The starting design is an 84-residue helical minibinder that lays its second and third helices against a small heat shock protein (SHSP) domain-containing protein from a Bacteroidota bacterium. Every structure and change in binding described here comes from computation, not measurement.

Target: MQTETVEKKTMQSIVPAVNILETPVSYIVSLDIPGAAKESIKANIENNTLIVAATIAENLETANIEGRYYREFSLGGDIDVQTVDAQYNLGVLTVTLNKKLQYLPKQIQIK

Starting design: SKAELLKQAKALEAENEELKAEYEALENPTKELGAMIGANAYAVKVLIKEIKEMSPSEEEEKRELVDFFKEMVKKLRAELAARQ

This is the structural model for those sequences.
Amino acid sequence: MQTETVEKKTMQSIVPAVNILETPVSYIVSLDIPGAAKESIKANIENNTLIVAATIAENLETANIEGRYYREFSLGGDIDVQTVDAQYNLGVLTVTLNKKLQYLPKQIQIK
Amino acid sequence: SKAELLKQAKALEAENEELKAEYEALENPTKELGAMIGANAYAVKVLIKEIKEMSPSEEEEKRELVDFFKEMVKKLRAELAARQ
């Protein structure tokens, strides 16, 4: 039993709050990751799973917290995985997941 | 016909590029609007590829998709105008 406390180097894995909005052509996934270092933000798809990771920026005056954001999403078969787009603005990561054409509405909206 | 649908879909592709430029010039854009414009633009590119490869039995389905995206472009233009 060496050091009783590792210097709070435990990396806290924070699961970001998520909002999912469906549009006629896409799903918009918004993840709240305030304080994330923009260049550390990664959003990748592997094996039909969207993986979002980011580290928390350390130069905030009140942030003595070492940690990261991490979240995985299982993607439905209606997602075209080649088209993932992600933008980070004002603490929110917005990931756009396009639907495959075969899953779009095929009839003109009836008024 | 395949040629007619392809011409219409390529026109939609050009309109989607215009919508992207207008969106990027907005002072107060929303994430929903941007995502719809991007998704619409990509979907039209895929539709063009499918039209080039379609069988005659698929023509009505592709025509319905072309019409769907024409309505989407119209809706997106109206939304952009409202957010001036």
């Amino acid at each position: 039993m060496q050091t009783e406390t590792v210097e709070k180097k435990t990396m806290q894995s924070i699961v970001p709050a998520v909002n999912i909005l469906e549009t006629p052509v896409s799903y918009i996934v918004s993840l709240d990751i305030p304080g994330a270092a923009k260049e550390s933000i990664k959003a990748n798809i592997e094996n039909n799973t969207l993986i979002v990771a980011a580290t928390i920026a350390e130069n905030l005056e009140t942030a003595n917290i070492e940690g990261r954001y991490y979240r995985e999403f299982s993607l439905g078969g209606d997602i075209d995985v080649q088209t993932v787009d992600a933008q980070y603005n004002l603490g929110v990561l917005t990931v756009t997941l396009n639907k495959k054409l075969q899953y779009l509405p095929k009839q003109i909206q009836i008024k | 016909s395949k040629a007619e649908l392809l011409k219409q879909a390529k026109a939609l592709e050009a309109e989607n590029e215009e919508l992207k430029a207008e969106y990027e010039a907005l002072e107060n854009p929303t994430k929903e609007l941007g995502a719809m414009i991007g998704a619409n633009a990509y979907a039209v590119k895929v539709l063009i590829k499918e039209i080039k490869e379609m069988s005659p039995s698929e023509e009505e389905e592709k025509r319905e998709l072309v019409d769907f995206f024409k309505e989407m472009v119209k809706k997106l233009r109206a939304e952009l105008a409202a957010r001036q």

On binder helix 2, K31, E32, A35 and M36 rest on the target's strands, at L21, T23, I28, T94 and T96. Further along, binder A39 meets target V25, Y42 hydrogen-bonds to target D80, and V46 and L47 touch target L101. From helix 3, F68, F69 and M72 cover the target's nonpolar P24, V25, L101, L104 and P105, while E61 forms a salt bridge with target K106.

Each variant makes substitutions in the incumbent, the best binder so far, and is compared with it.

What does F68V do on helix 3?

Result: Predicted affinity is lower. The phenylalanine spans target V25, L104 and P105, and the shorter valine probably covers less of this patch. The variant has no reliably modelled pose to confirm that.

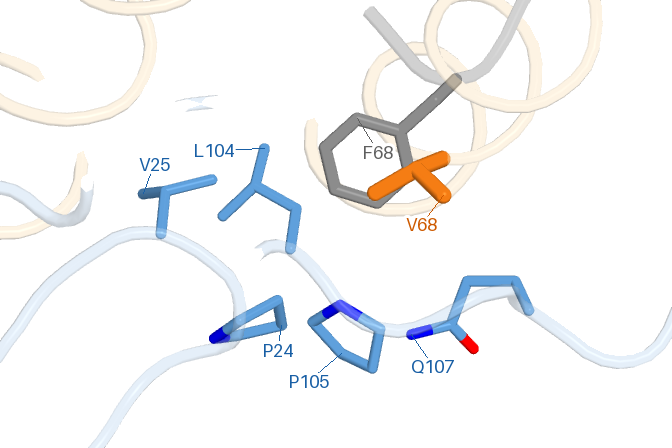
F68V near target V25, L104 and P105, with the old side chain gray, the new one orange and target residues blue. Here and below, any dashes link polar atoms that lie close in one sampled model; some don't hold up in repeat predictions, and the text doesn't count them.

How does F68L fare at the same position?

Result: This too is expected to hurt. Leucine is longer than valine but lacks the broad ring, which may matter with these neighbors. Its placement remains uncertain.

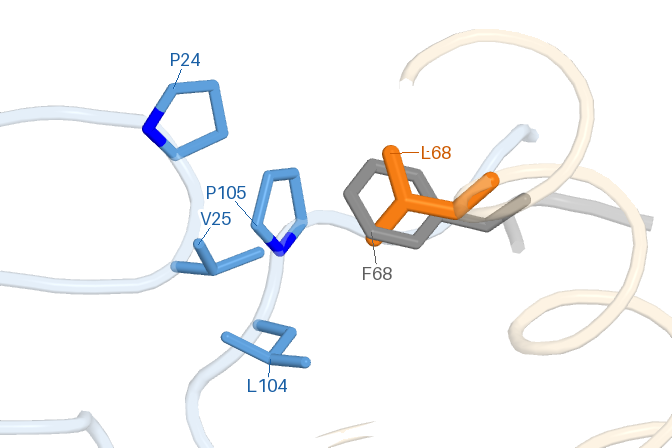
F68L beside target P24, V25, L104 and P105.

What happens with E50V on helix 2?

Result: The substitution is predicted to diminish binding. E50 only grazes target L101, and the variant's pose is unresolved, so contacts offer little explanation.

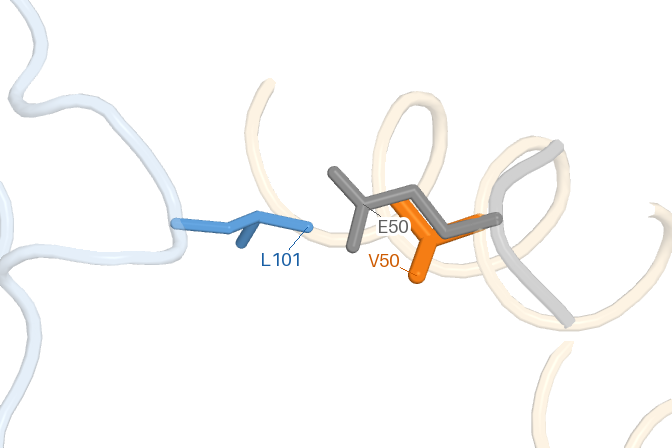
E50V, overlaid on the incumbent's pose, near target L101.

What comes of M36N/A39I, both on helix 2?

Result: Predicted affinity falls, and no dependable pose emerges. Asparagine shortens the side chain lying on target T23, while isoleucine adds bulk against target V25. Either a gap or crowding could be responsible.

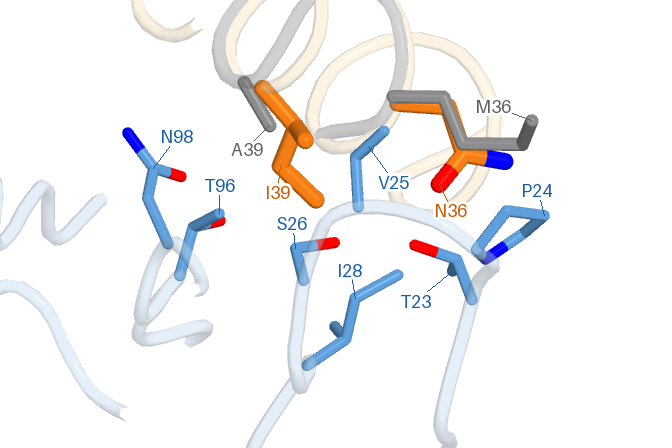
M36N/A39I on the incumbent's pose, with target T23, V25 and I28.

How does E50Q/E64K affect the design?

Result: The pair is expected to hurt. Binder E64 lies against target K106, so a lysine there could be repelled, while E50Q removes a charge near target L101. With an uncertain pose, their effects cannot be separated.

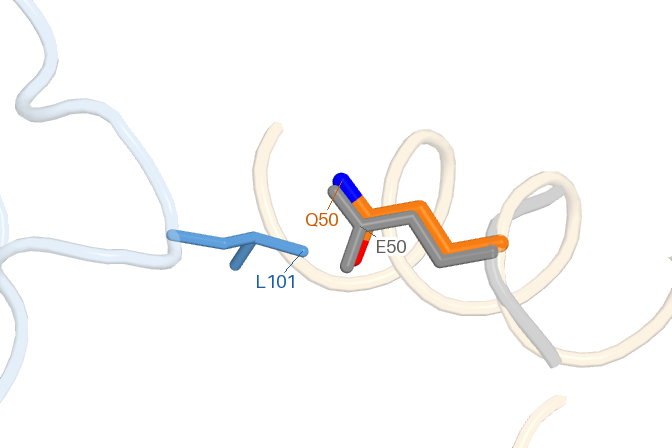
E50Q superimposed on the incumbent's pose beside target L101.

What does A35S do on helix 2?

Result: Predicted affinity is lower. The alanine's methyl group sits on target I28 and T96, where a hydroxyl may shed water without finding a partner. No trustworthy pose is available to check this.

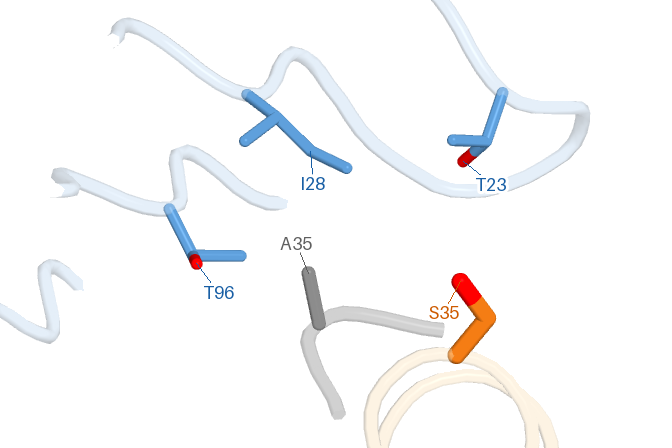
A35S on the incumbent's pose, facing target T23, I28 and T96.

What is the effect of E64G on helix 3?

Result: It is predicted to diminish binding, and leaves the pose in doubt. Glycine removes the side chain touching target K106 and tends to loosen helices.

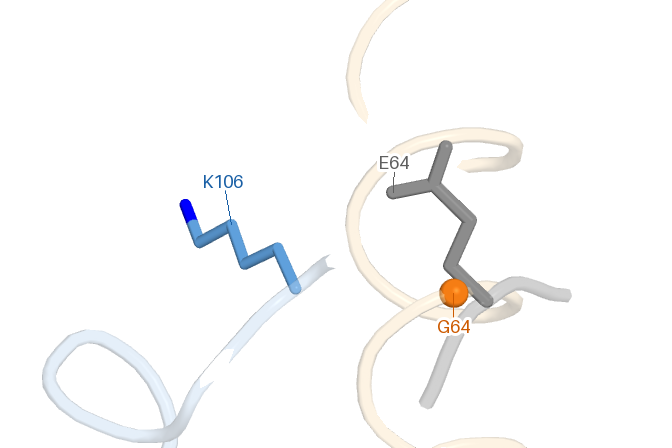
E64G overlaid on the incumbent's pose near target K106.

How does K31L/A39E fare on helix 2?

Result: These substitutions are expected to hurt. Leucine replaces the lysine on target T94, and glutamate brings a charge toward nonpolar target V25. Burying that charge could be costly, but the pose is unsettled and neither change is tested alone.

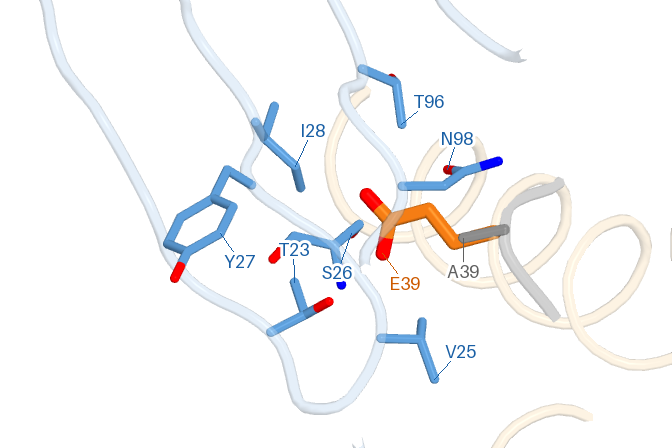
A39E on the incumbent's pose among target V25, I28, T96 and N98.

What about E64L?

Result: Predicted affinity is again lower, with no clear pose. Leucine suits a helix, so helix loosening cannot explain every result here. Lysine, glycine and leucine all remove the negative charge near target K106, a plausible common cause.

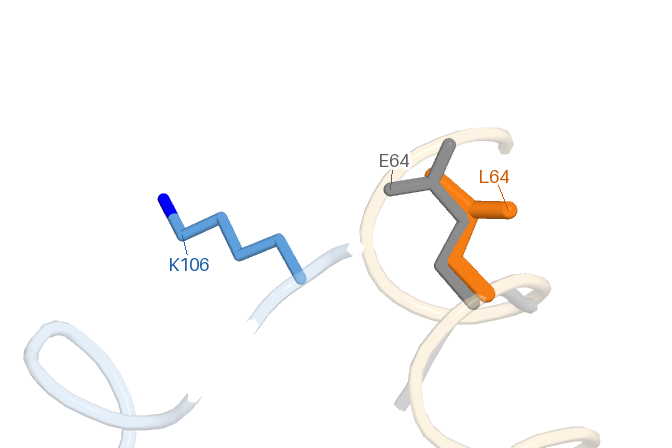
E64L placed on the incumbent's pose beside target K106.

What follows from K31P/Y42S on helix 2?

Result: The pair is predicted to boost binding and becomes the incumbent. P31 loses the lysine's contact with target T94. The tyrosine's contacts with target D80 and T83 give way to a hydrogen bond from S42 to target N98, which also bonds to the backbone of binder A39. The smaller side chain may let the helix settle closer, though proline could contribute too. The gain comes despite losing binder E61's salt bridge.

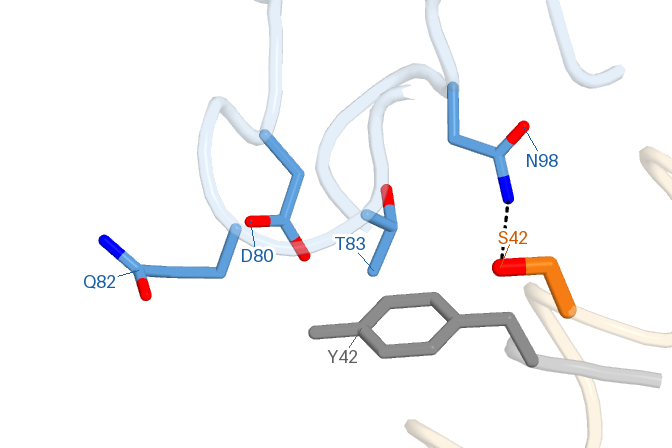
Y42S with target D80, T83 and N98.

How does E32M/E50I/F68L compare with this incumbent?

Result: Predicted affinity is far lower, and the complex cannot be placed reliably. Nonpolar residues replace the glutamates on target L21 and L101, and the ring over target V25, L104 and P105 goes. F68L was unfavorable earlier, but its share here is unknown.

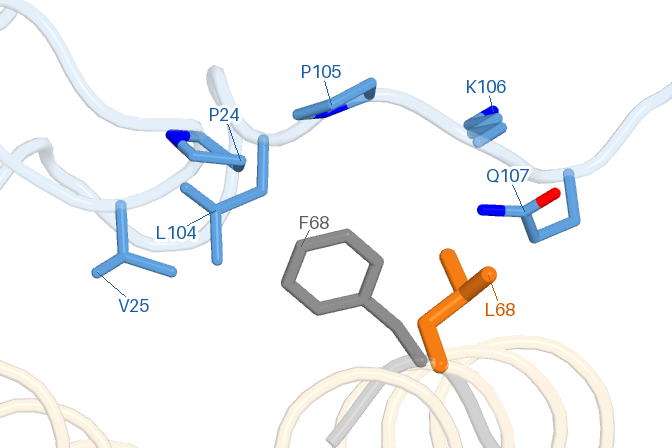
F68L on the incumbent's pose near target V25, L104 and P105.

What does V46I/F69K do across the two helices?

Result: It is expected to hurt badly. Isoleucine adds just one carbon against target L101, whereas lysine puts a charge where F69 meets target V25, L101 and L104. The lysine is the likelier cause, though neither a firm pose nor a single substitution confirms it.

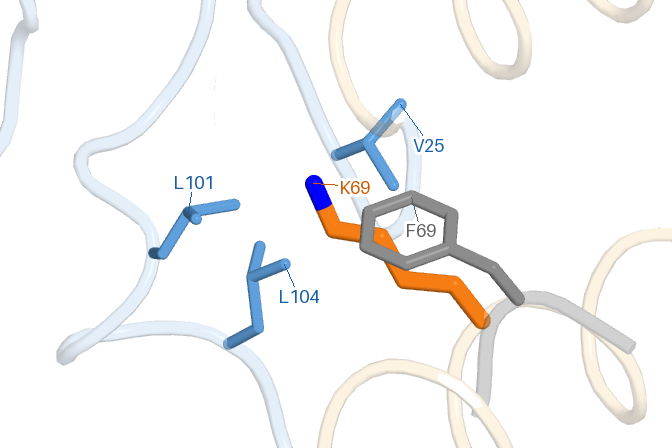
F69K overlaid on the incumbent's pose, with target V25, L101 and L104.

What happens with A43L on helix 2?

Result: Predicted affinity is higher, and the variant becomes the incumbent. Alanine scarcely reaches target N98 and L101, while leucine presses against both and adds target V25, apparently filling spare room. Binder E32 also gains contact with target I28, and M72 with target V25, although binder A39's backbone hydrogen bond is lost.

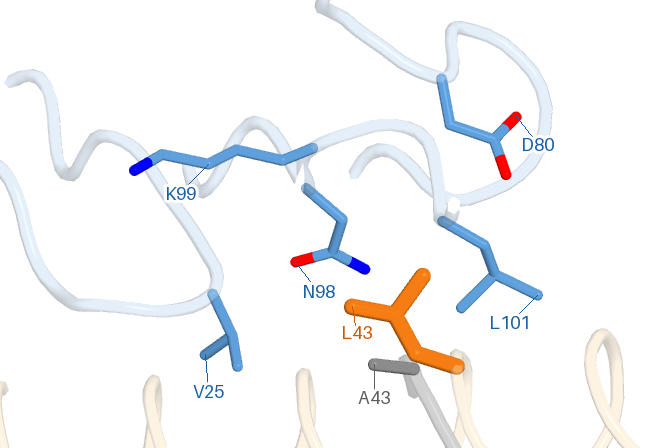
A43L among target V25, N98 and L101.

How does S42N/F68M fare?

Result: It is predicted to diminish binding sharply. S42 now rests on target T83, but asparagine only brushes T83 and N98. Methionine keeps target V25 and L104 but loses P105, and binder E32 leaves target I28. A looser fit on both helices may account for the drop.

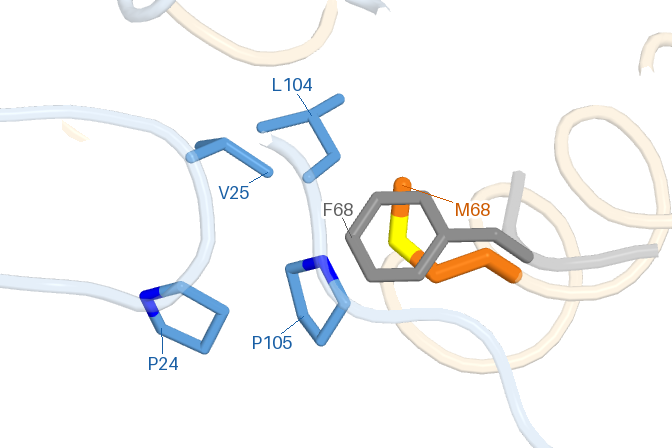
F68M beside target V25, L104 and P105.

What comes of E32K/L43F/E50P, all on helix 2?

Result: Predicted affinity is much lower, with no credible pose. Lysine reverses the charge beside target L21 and I28, phenylalanine may overfill the space between target V25, N98 and L101, and proline can kink the helix. Any of these could be responsible.

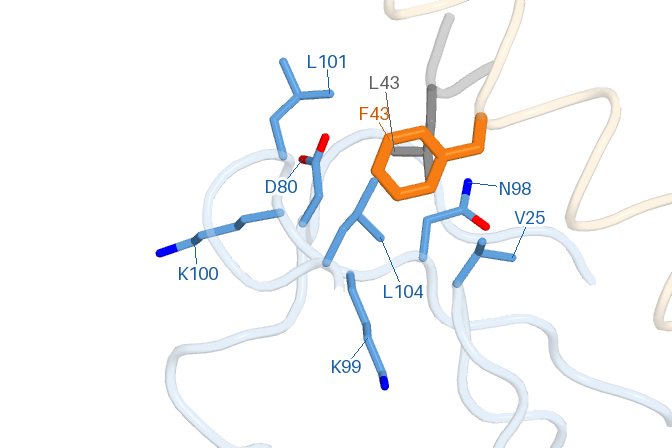
L43F with target V25, N98 and L101.

What is the effect of V46E/L65Y?

Result: The pair is expected to hurt. Tyrosine keeps the leucine's contact with target L101, hydrogen-bonds to its backbone and trades target L104 for K106. Binder E61 regains its salt bridge, and L43 exchanges target N98 for L104. However, E46 hardly touches target L101, and losing valine's nonpolar cover there may outweigh the new bonds.

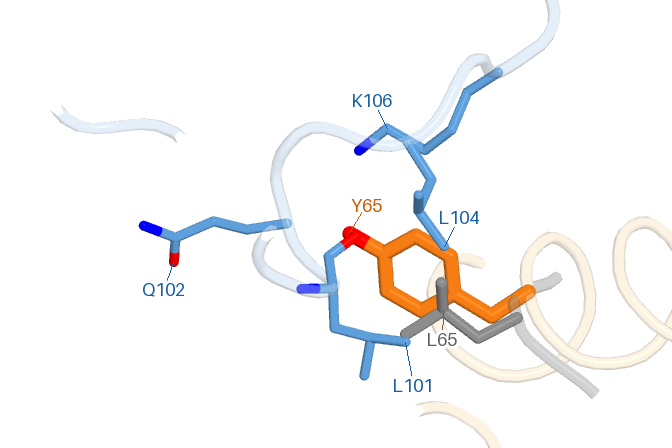
L65Y near target L101, L104 and K106.

What does A39S do on helix 2?

Result: It is predicted to boost binding and is carried forward. The alanine's contact with target V25 is replaced by a hydrogen bond to target N98, while binder M72 also loses V25. Serine seems small enough to fit and polar enough to pair, whereas the earlier variants with isoleucine and glutamate here added bulk.

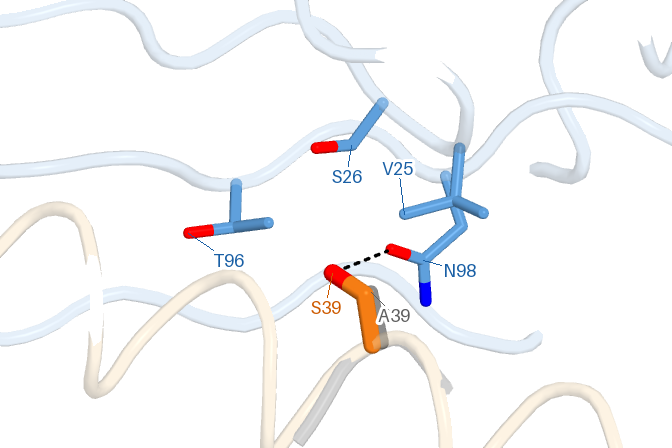
A39S with target V25, T96 and N98.

How does P31D/F68V/M72Q compare?

Result: Predicted affinity is higher, making this the incumbent. Where proline had no lasting contact, D31 touches and hydrogen-bonds to target N89. V68 gives up most of the ring's contacts, but Q72 adds target V25 to the methionine's P24, and binder F69 gains V25 too. F68V alone was unfavorable in the starting design, so these neighbors may be compensating. No one substitution can be credited.

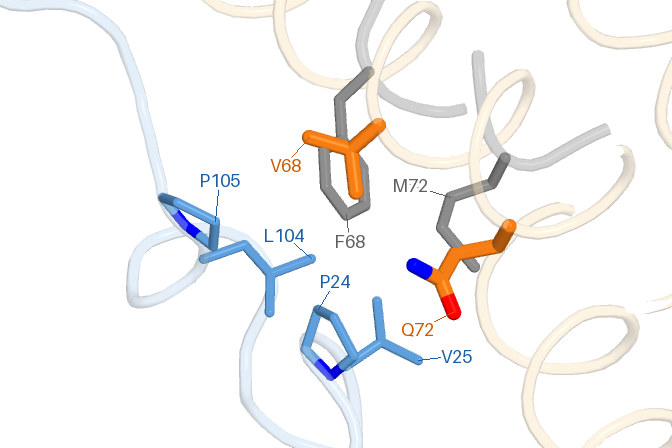
F68V/M72Q beside target P24, V25, L104 and P105.

What happens with A35G/E64D/Q72F?

Result: The combination is expected to hurt greatly. F72 adds target T23 to P24 and V25, and D64, like the glutamate, only skims target K106 and Q107. Glycine, however, loses alanine's close fit on target I28, and binder D31 parts from target N89. That end of helix 2 may be loosened by the glycine or displaced by the new ring.

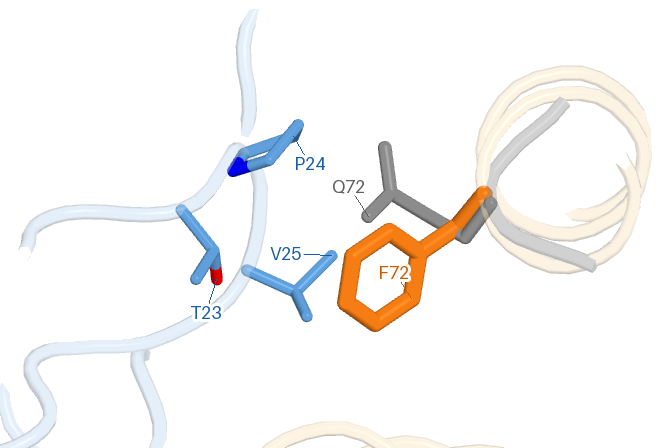
Q72F with target T23, P24 and V25.

The best design overall carries K31D/A39S/Y42S/A43L/F68V/M72Q. Its predicted affinity is far higher than the starting design's, and its interface is modelled with confidence.

Final design: SKAELLKQAKALEAENEELKAEYEALENPTDELGAMIGSNASLVKVLIKEIKEMSPSEEEEKRELVDVFKEQVKKLRAELAARQ

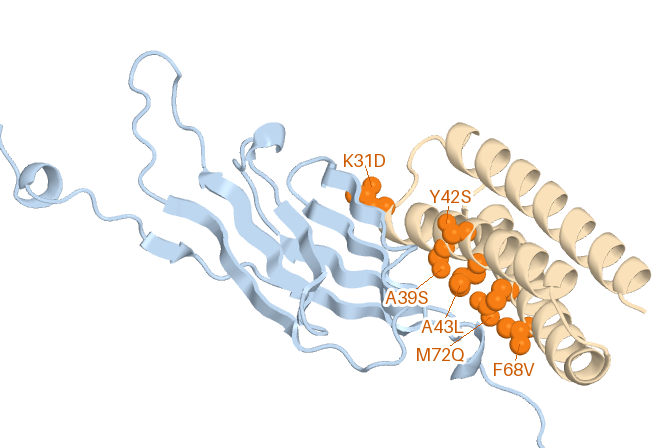
The final complex, with the target pale blue, the binder pale orange and side chains that differ from the start as orange spheres.

For this target, the predictions favor a nonpolar core around its V25, L101 and L104, supplied by binder L43, V46, L47, L65 and F69. Leucine at 43 has the most direct support, while variants with a charge at 46 or 69, or a ring at 43, fare worse. Position 68 depends on context: shrinking its ring alone is unfavorable at the start, yet valine is accommodated in the design with D31 and Q72, the latter lying on target P24 and V25.

Along the target's strands, the predictions favor small side chains and well-placed polar groups. Serine at binder 39 pairs with target N98, aspartate at 31 pairs with target N89, and serine at 42 belongs to a favorable pair of substitutions. Alanine at 35 and methionine at 36 cover target I28. Binder E61 pairs with target K106, although that bridge does not consistently track predicted affinity, and no variant replacing E50 or E64 improves on its incumbent.

The predictions argue against bulk at 39, serine at 35, loss of the negative charge at 64, and glycine or proline well inside the contacting helices, though several of these lessons rest on combined substitutions or uncertain poses.